Designing an antibody Fv against a STAS domain-containing protein from Pseudomonadota

Target sequence: MTQNEGNLRVIRQTNQNIVIMEGMLDHEFARSLVPLAEKLTPPIIFDASRVSLITAAGSRVLLAFYQHFGVKPVLLNASPNILDVLKLTGTINYITLANDQPSLLGSTAK

Starting heavy (HC) and light (LC) chains, each numbered sequentially: VH: QVQLQQSGAEVMKPGASVKISCKGTGYGFMNYPIEWVKQRPGHGLERIGEINMLFDETNYNEKFRGKATFTADKSSKTAYMQLSSLTSEDSAVYYCARRSSKTKGLGYWGQGTSVTVSS VL: DVLMTQTPLSLPVSLGDQASISCRSSQSLLTLFGKNNLEWYLQKPGQSPKLLIYKASNRASGVPDRFSGSGSGTDFTLKISRVEAEDLGVYYCFQSITLNQTFGGGTKLEIK

Folding the sequences together gives this model.
């Protein structure tokens, strides 16, 4: 079991900002995402491919991103255990789930 | 400059279906959902729901589930709302709208499309 | 659903009067980001709605400073310090904390 503190990296591409997350999305890591609300514009994209676990507090921060922007944030590559927490907390209804970057989804989701 | 241009007024018979269009220009059409709002005379504003063109994802207010259907044509930058099984309660002005990046509120509105269902 | 209750339903004024419109929500609109997801819209006769106030207290671009929004949680107020003819119309509050985002019933600002 990996007990990493959350790591945050923003990759800024021409038309997109993708927040790459790593480790456990717990209360402390979730708070580190809050300052991004002022730097991001839709589409709001979080990559969960390196996220091992999400807590209820972490899920509430994703919900708060929906509330802040009025549009659903995208969560890429969430594992089944992350999806289970999102369902249990009711947060899943406020999130767009995908397995690829949005620009690739436009070409591959046909 | 962001613009949302809607299709013209419709006069319909009860039981028919109608399809309203909303063309979005002046921005990356795929980047923001198109939201739909109903206004009956004397009843104020009601949000119907939204379509996210990037993921072909729709969300409807429960009241309008089964009544309204959202689609979009990405190449023409046009969103559509179809209303089925029209009744006099569907007589209203219908708006499309988009959120502003700065305010996060509904900063851009179409001009409205009047639908009249006469019996 | 979050119920949005506006009072009064009709607000007759003389030009130059101060006006105050109340909006109450059935649930708190305060988010984890420390902001209230409450907006105010004005719809003038024959026009589309226009955003006036976002996050309870911030004026949208081009909105005169005679408009101010205040409140937190469940109780919110829109004030107009000196009503002008261009301010007449119907005012709506709006919440966006749930997927089923809802408007208040509206307050018609009209001349006495």
């Amino acid at each position: 079991m990996t007990q990493n503190e959350g790591n945050l990296r923003v990759i800024r591409q021409t038309n997109q900002n993708i927040v790459i997350m790593e480790g456990m999305l717990d209360h402390e890591f979730a708070r580190s995402l809050v300052p991004l609300a002022e730097k991001l514009t839709p589409p709001i994209i979080f990559d969960a491919s390196r996220v091992s676990l999400i807590t209820a507090a972490g899920s509430r921060v994703l919900l708060a991103f929906y509330q802040h922007f009025g549009v659903k944030p995208v969560l890429l590559n969430a594992s089944p255990n992350i999806l289970d927490v999102l369902k249990l907390t009711g947060t899943i209804n406020y999130i767009t789930l995908a397995n690829d970057q949005p620009s690739l989804l436009g070409s591959t989701a046909k | 400059q962001v613009q949302l241009q809607q299709s013209g007024a419709e006069v319909m018979k009860p039981g028919a279906s109608v399809k309203i269009s909303c063309k979005g220009t002046g921005y990356g059409f795929m980047n923001y959902p198109i939201e739909w709002v109903k206004q009956r005379p004397g009843h104020g504003l009601e949000r119907i729901g939204e379509i996210n063109m990037l993921f072909d994802e729709t969300n409807y207010n429960e009241k309008f589930r089964g009544k309204a259907t959202f689609t979009a044509d990405k190449s023409s930058k046009t969103a559509y709302m179809q209303l089925s099984s029209l009744t006099s309660e569907d007589s209203a002005v219908y708006y499309c709208a988009r959120r502003s990046s700065k305010t996060k509120g509904l900063g851009y509105w179409g001009q409205g499309t009047s639908v009249t269902v006469s019996s | 659903d979050v119920l949005m209750t506006q009072t009064p339903l009709s607000l007759p004024v003389s030009l130059g009067d101060q006006a105050s419109i109340s909006c109450r929500s059935s649930q708190s609109l305060l988010t984890l980001f420390g902001k209230n997801n409450l907006e105010w819209y004005l719809q003038k006769p024959g026009q589309s709605p226009k955003l006036l106030i976002y996050k309870a207290s911030n004026r949208a671009s081009g909105v005169p400073d005679r408009f101010s929004g205040s409140g937190s949680g469940t109780d919110f107020t829109l004030k107009i310090s000196r009503v002008e003819a261009e301010d007449l119309g119907v005012y709506y509050c709006f919440q966006s904390i749930t997927l089923n985002q809802t408007f208040g019933g509206g307050t018609k600002l009209e001349i006495k």

Every structure and effect on binding described here comes from computation rather than experiment.

Q: Which way does predicted affinity move with HC L54F and LC F33W?

A: It stays about level, so neither change is kept. In CDR-H2, HC Phe54 retains leucine's contact with the target's Pro43 and adds Gln16 and Leu104. In CDR-L1, LC Phe33 lies against the target's helical Val34, Ala37, Ala64, Phe65 and His68, whereas the bulkier tryptophan holds only Val34 and Ala64. Gain and loss may cancel.

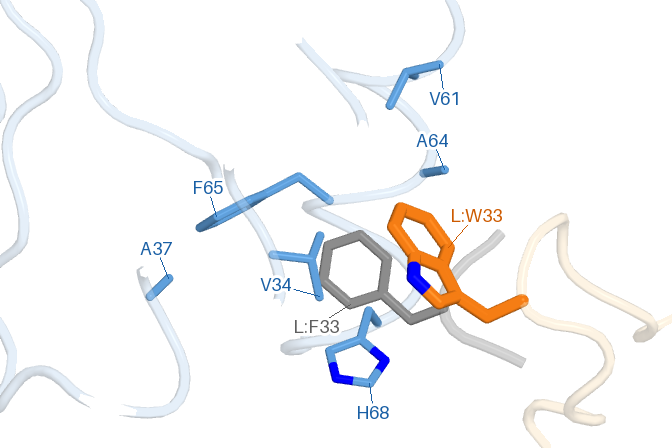
LC F33W beside target Val34, Ala64 and Phe65, with the old side chain gray, the new one orange and target residues blue. Only one of the repeated predictions is pictured each time, with dashes for its possible hydrogen bonds; the text goes by what most predictions agree on, which may be fewer bonds.

Q: Does HC Y32R with LC F33W improve predicted binding, or is it a liability?

A: It's a liability, and is dropped. HC Arg32 in CDR-H1 meets target Pro42 as tyrosine does, and this time LC Trp33 retains all of phenylalanine's partners. HC Asn31 loses target Pro43, but the contacts hardly explain the decline.

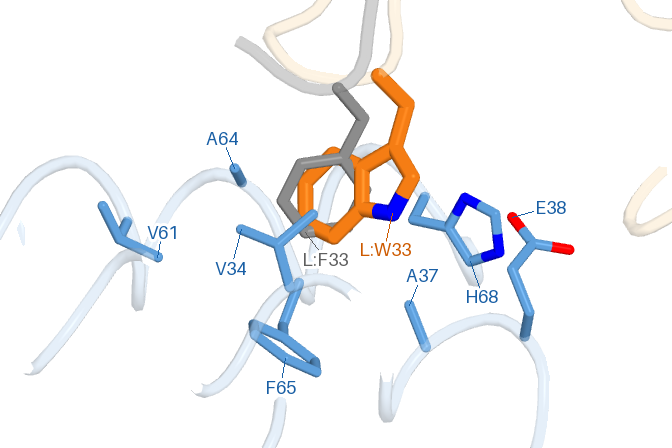
LC F33W with target Val34, Ala37, Ala64, Phe65 and His68.

Q: What would you expect from HC P33V with LC I97L?

A: Expect weaker binding, so the parent stays. HC Val33 still touches target Val71, but HC Arg99 loses its hydrogen bond to the target's Gly70 backbone. In CDR-L3, LC Leu97 rests on target Gln67 without isoleucine's backbone hydrogen bond. These similarly nonpolar replacements may shift the loops enough to disturb polar contacts.

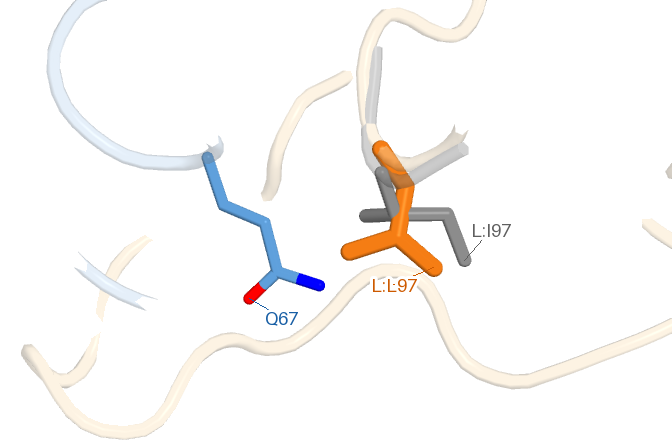
LC I97L next to target Gln67.

Q: How is predicted binding affected by HC P33H with LC F33Y?

A: Negatively, and both are discarded. HC His33 keeps target Val71, yet the bond from HC Arg99 to target Gly70 disappears again, suggesting that the rigid proline helps position its neighbors. LC Tyr33 loses target Ala37 and Phe65, perhaps because its hydroxyl suits this largely nonpolar patch poorly.

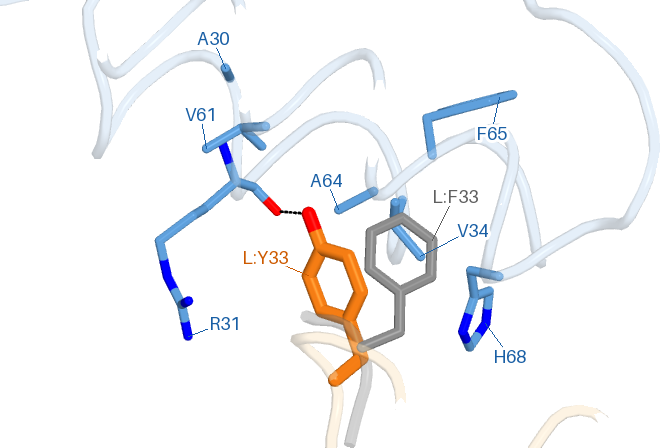
LC F33Y among target Val34, Ala64, Phe65 and His68.

Q: Would you expect HC L54W/R99Y with LC F33L/L99T to destabilise the complex?

A: Yes, severely. No reliable pose emerges, and the parent stands. The changes disturb four footholds on the target: HC Leu54 on Pro43, HC Arg99 on Gly70, LC Phe33 on the helices, and LC Leu99 on Tyr66, Asn93 and Tyr94. Shrinking both LC side chains plausibly costs nonpolar contact, but no single change can be blamed.

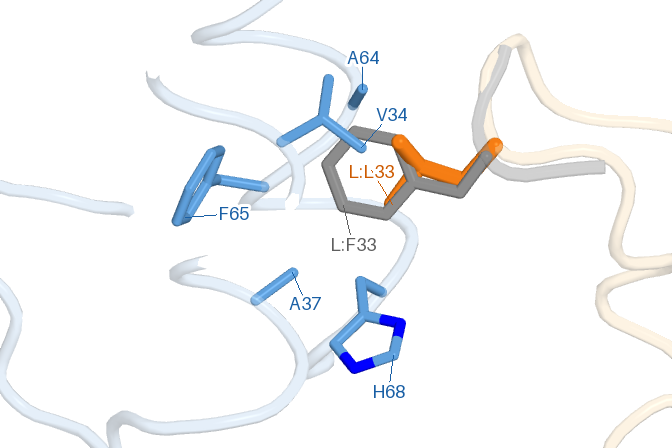
LC F33L with target Val34, Ala37, Ala64, Phe65 and His68.

Q: How does LC T31R/T98I fare against the parent?

A: It fares far worse in the prediction and is set aside. In the parent, LC Thr31 touches target Gln67, and the LC Thr98 backbone bonds to target Tyr66. Larger side chains might crowd this helix, but without a trustworthy pose that is conjecture.

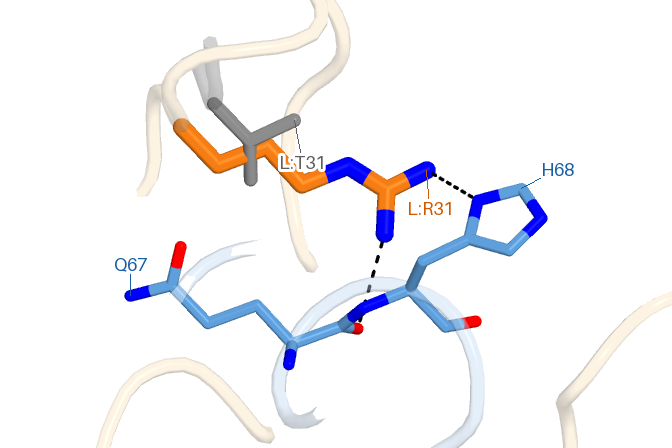
LC T31R near target Gln67 and His68.

Q: Which way does predicted affinity move with HC L54K/F55Y?

A: It hardly moves, so the parent remains. HC Lys54 trades packing on target Pro43 for hydrogen bonds to Gln16 and the Asn15 backbone. HC Tyr55 keeps the target's strand residues Val74 and Thr96 but loses phenylalanine's contacts with Ala98 and Leu105. The new bonds may merely repay the lost packing.

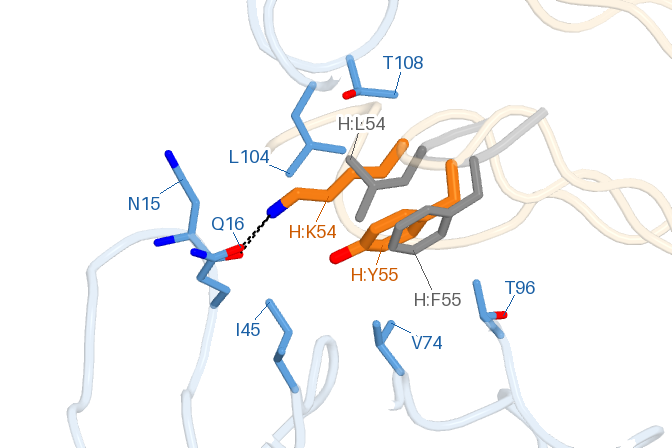
HC L54K/F55Y with target Asn15, Gln16, Val74 and Thr96.

Q: Does HC L54R with LC L32Y improve predicted binding, or is it a liability?

A: It improves it, and this design becomes the parent. HC Arg54 leaves target Pro43 and donates hydrogen bonds to Asn15 and Gln16, as lysine does. LC Tyr32 spans target Val34, Arg60 and Val61, where leucine touches Arg60 and Ala64, and LC Phe33 also gains Val61. Broader aromatic cover of the helices may be the benefit, though neither change is tried alone.

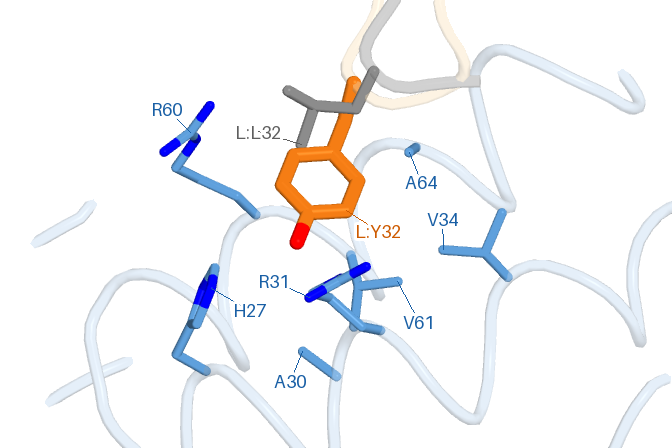
LC L32Y beside target Val34, Arg60, Val61 and Ala64.

Q: What would you expect from HC F55Y/G105A?

A: Expect roughly unchanged binding, with neither carried forward. HC Tyr55 stays on target Val74 and Thr96 while swapping Pro43 for Leu104, so the added hydroxyl seems tolerated. HC position 105, in CDR-H3, makes no lasting target contact as glycine or alanine.

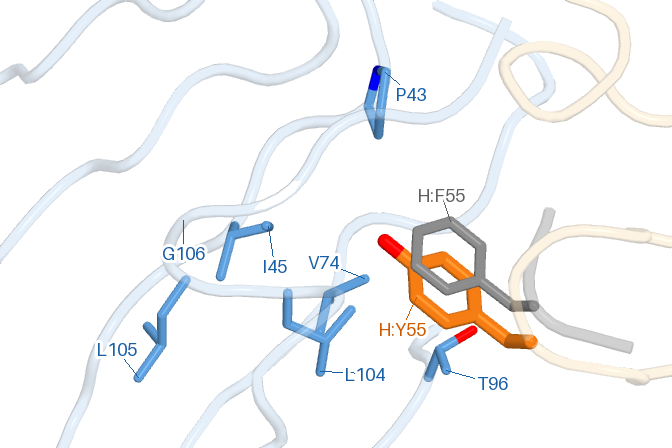
HC F55Y with target Pro43, Val74, Thr96 and Leu104.

Q: How is predicted binding affected by HC K104Y with LC I97Y?

A: Positively, giving a new parent. HC Lys104 lies against target His68 and Phe69, while tyrosine keeps Phe69 and reaches the loop residues Thr41 and Pro42. An uncharged side chain probably suits those partners better. LC Tyr97 still rests on target Gln67 and hydrogen-bonds to it, replacing isoleucine's backbone bond. Either change could be responsible.

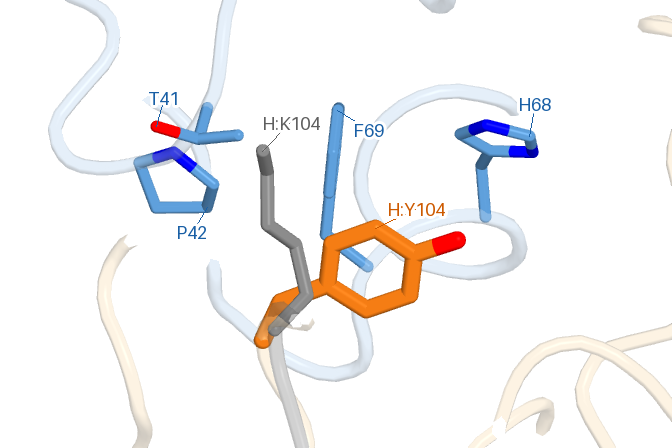
HC K104Y with target Thr41, Pro42, His68 and Phe69, the old binder laid onto the new pose.

Q: Would you expect HC N31P/F55L to destabilise the complex?

A: No, its stability likely stays the same, and the parent is retained. HC Pro31 gives up asparagine's hydrogen bond to target Asn15 and settles against Pro43. The smaller HC Leu55 keeps target Thr96 and Leu104 but loses Val74 and Ala98. The contacts don't show why these losses cost so little.

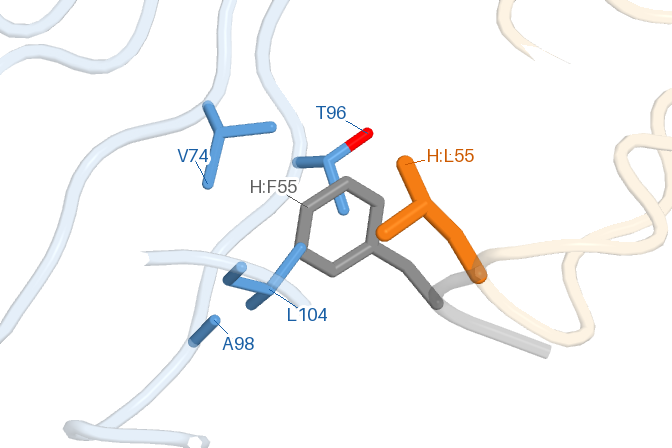
HC F55L with target Val74, Thr96, Ala98 and Leu104.

Q: How does HC F55Y/Y104V with LC K35S/Q101K fare against the parent?

A: It fares better in the prediction, and all four are kept. HC Val104 holds tyrosine's partners, target Thr41, Pro42 and Phe69, so a ring appears unnecessary there. LC Ser35 hydrogen-bonds to target His68, which lysine only touches. LC Lys101 loses glutamine's bond to target Tyr66, but keeps the one to the Gly70 backbone and now also lies against that residue. HC Tyr55 covers target Val74, Thr96 and Ala98, losing Leu104. It appears in two neutral designs too, so the gain may come from the other changes.

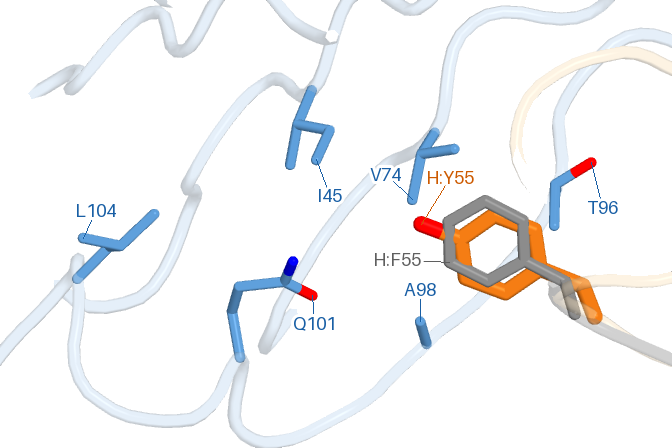
HC F55Y with target Val74, Thr96, Ala98 and Leu104.

Q: Which way does predicted affinity move with HC Y55L/V104I and LC T31D/F33G?

A: Sharply downward, with no dependable pose, so the design is dropped. Glycine removes the LC Phe33 ring from the target's helices, a plausible cause. However, LC Asp31 also brings a charge to a position beside target Gln67 and His68, and the HC changes alter side chains facing the target's strands and Phe69.

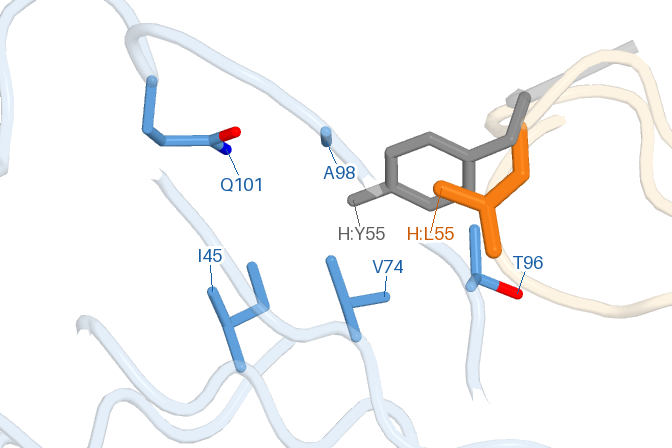
HC Y55L near target Val74, Thr96 and Ala98, the variant laid onto the earlier design's pose.

Q: Does LC S35Q/T98V improve predicted binding, or is it a liability?

A: Neither; it's neutral, and the parent stays. LC Gln35 preserves serine's hydrogen bond to target His68 and adds packing, while LC Asn37 loses its bond to that residue's backbone. LC Val98 still bonds to target Tyr66 through its backbone, which needs no threonine hydroxyl.

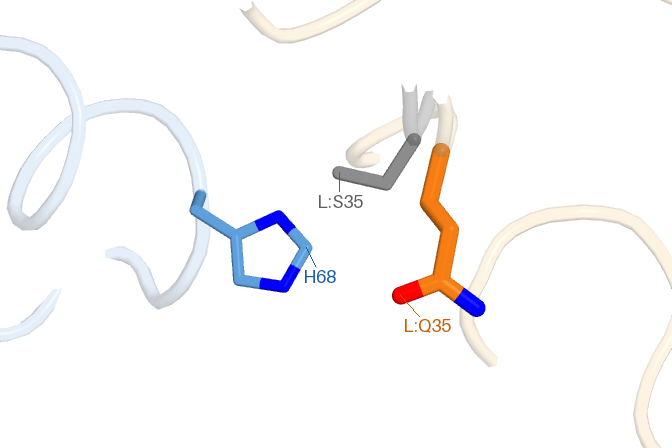
LC S35Q next to target His68.

The best design carries HC L54R/F55Y/K104V and LC L32Y/K35S/I97Y/Q101K. It is predicted to bind far better than the start, with a confidently modelled interface.

Final sequences: VH: QVQLQQSGAEVMKPGASVKISCKGTGYGFMNYPIEWVKQRPGHGLERIGEINMRYDETNYNEKFRGKATFTADKSSKTAYMQLSSLTSEDSAVYYCARRSSKTVGLGYWGQGTSVTVSS VL: DVLMTQTPLSLPVSLGDQASISCRSSQSLLTYFGSNNLEWYLQKPGQSPKLLIYKASNRASGVPDRFSGSGSGTDFTLKISRVEAEDLGVYYCFQSYTLNKTFGGGTKLEIK

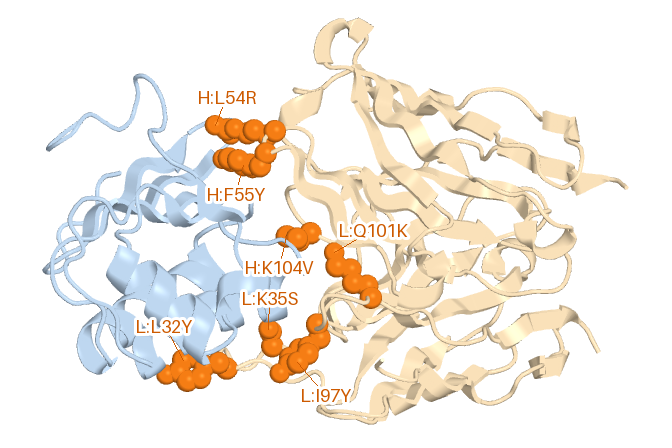
The final complex, with the target pale blue, the binder pale orange and side chains that differ from the start as orange spheres.

The predictions favor aromatic cover of the target's helical Val34, Val61, Ala64 and Phe65, supplied by LC Tyr32 and Phe33, with LC Leu99 on target Tyr66 and Tyr94. The target's stretch from Tyr66 to Gly70 takes hydrogen bonds from LC Ser35, Asn37, Lys55, Lys101 and the Thr98 backbone, while LC Tyr97 rests on Gln67.

On the heavy chain, they favor an uncharged HC residue 104 against target Pro42 and Phe69, and HC Arg54 bonding to target Gln16. HC position 55 tolerates a ring or leucine over the target's strands, and HC Glu57 keeps a salt bridge to target Lys72.

They argue against replacing HC Pro33, shrinking LC Phe33 or putting a charge at LC position 31, and enlarging LC Phe33 shows no benefit. Each of these warnings rests on designs with several changes at once.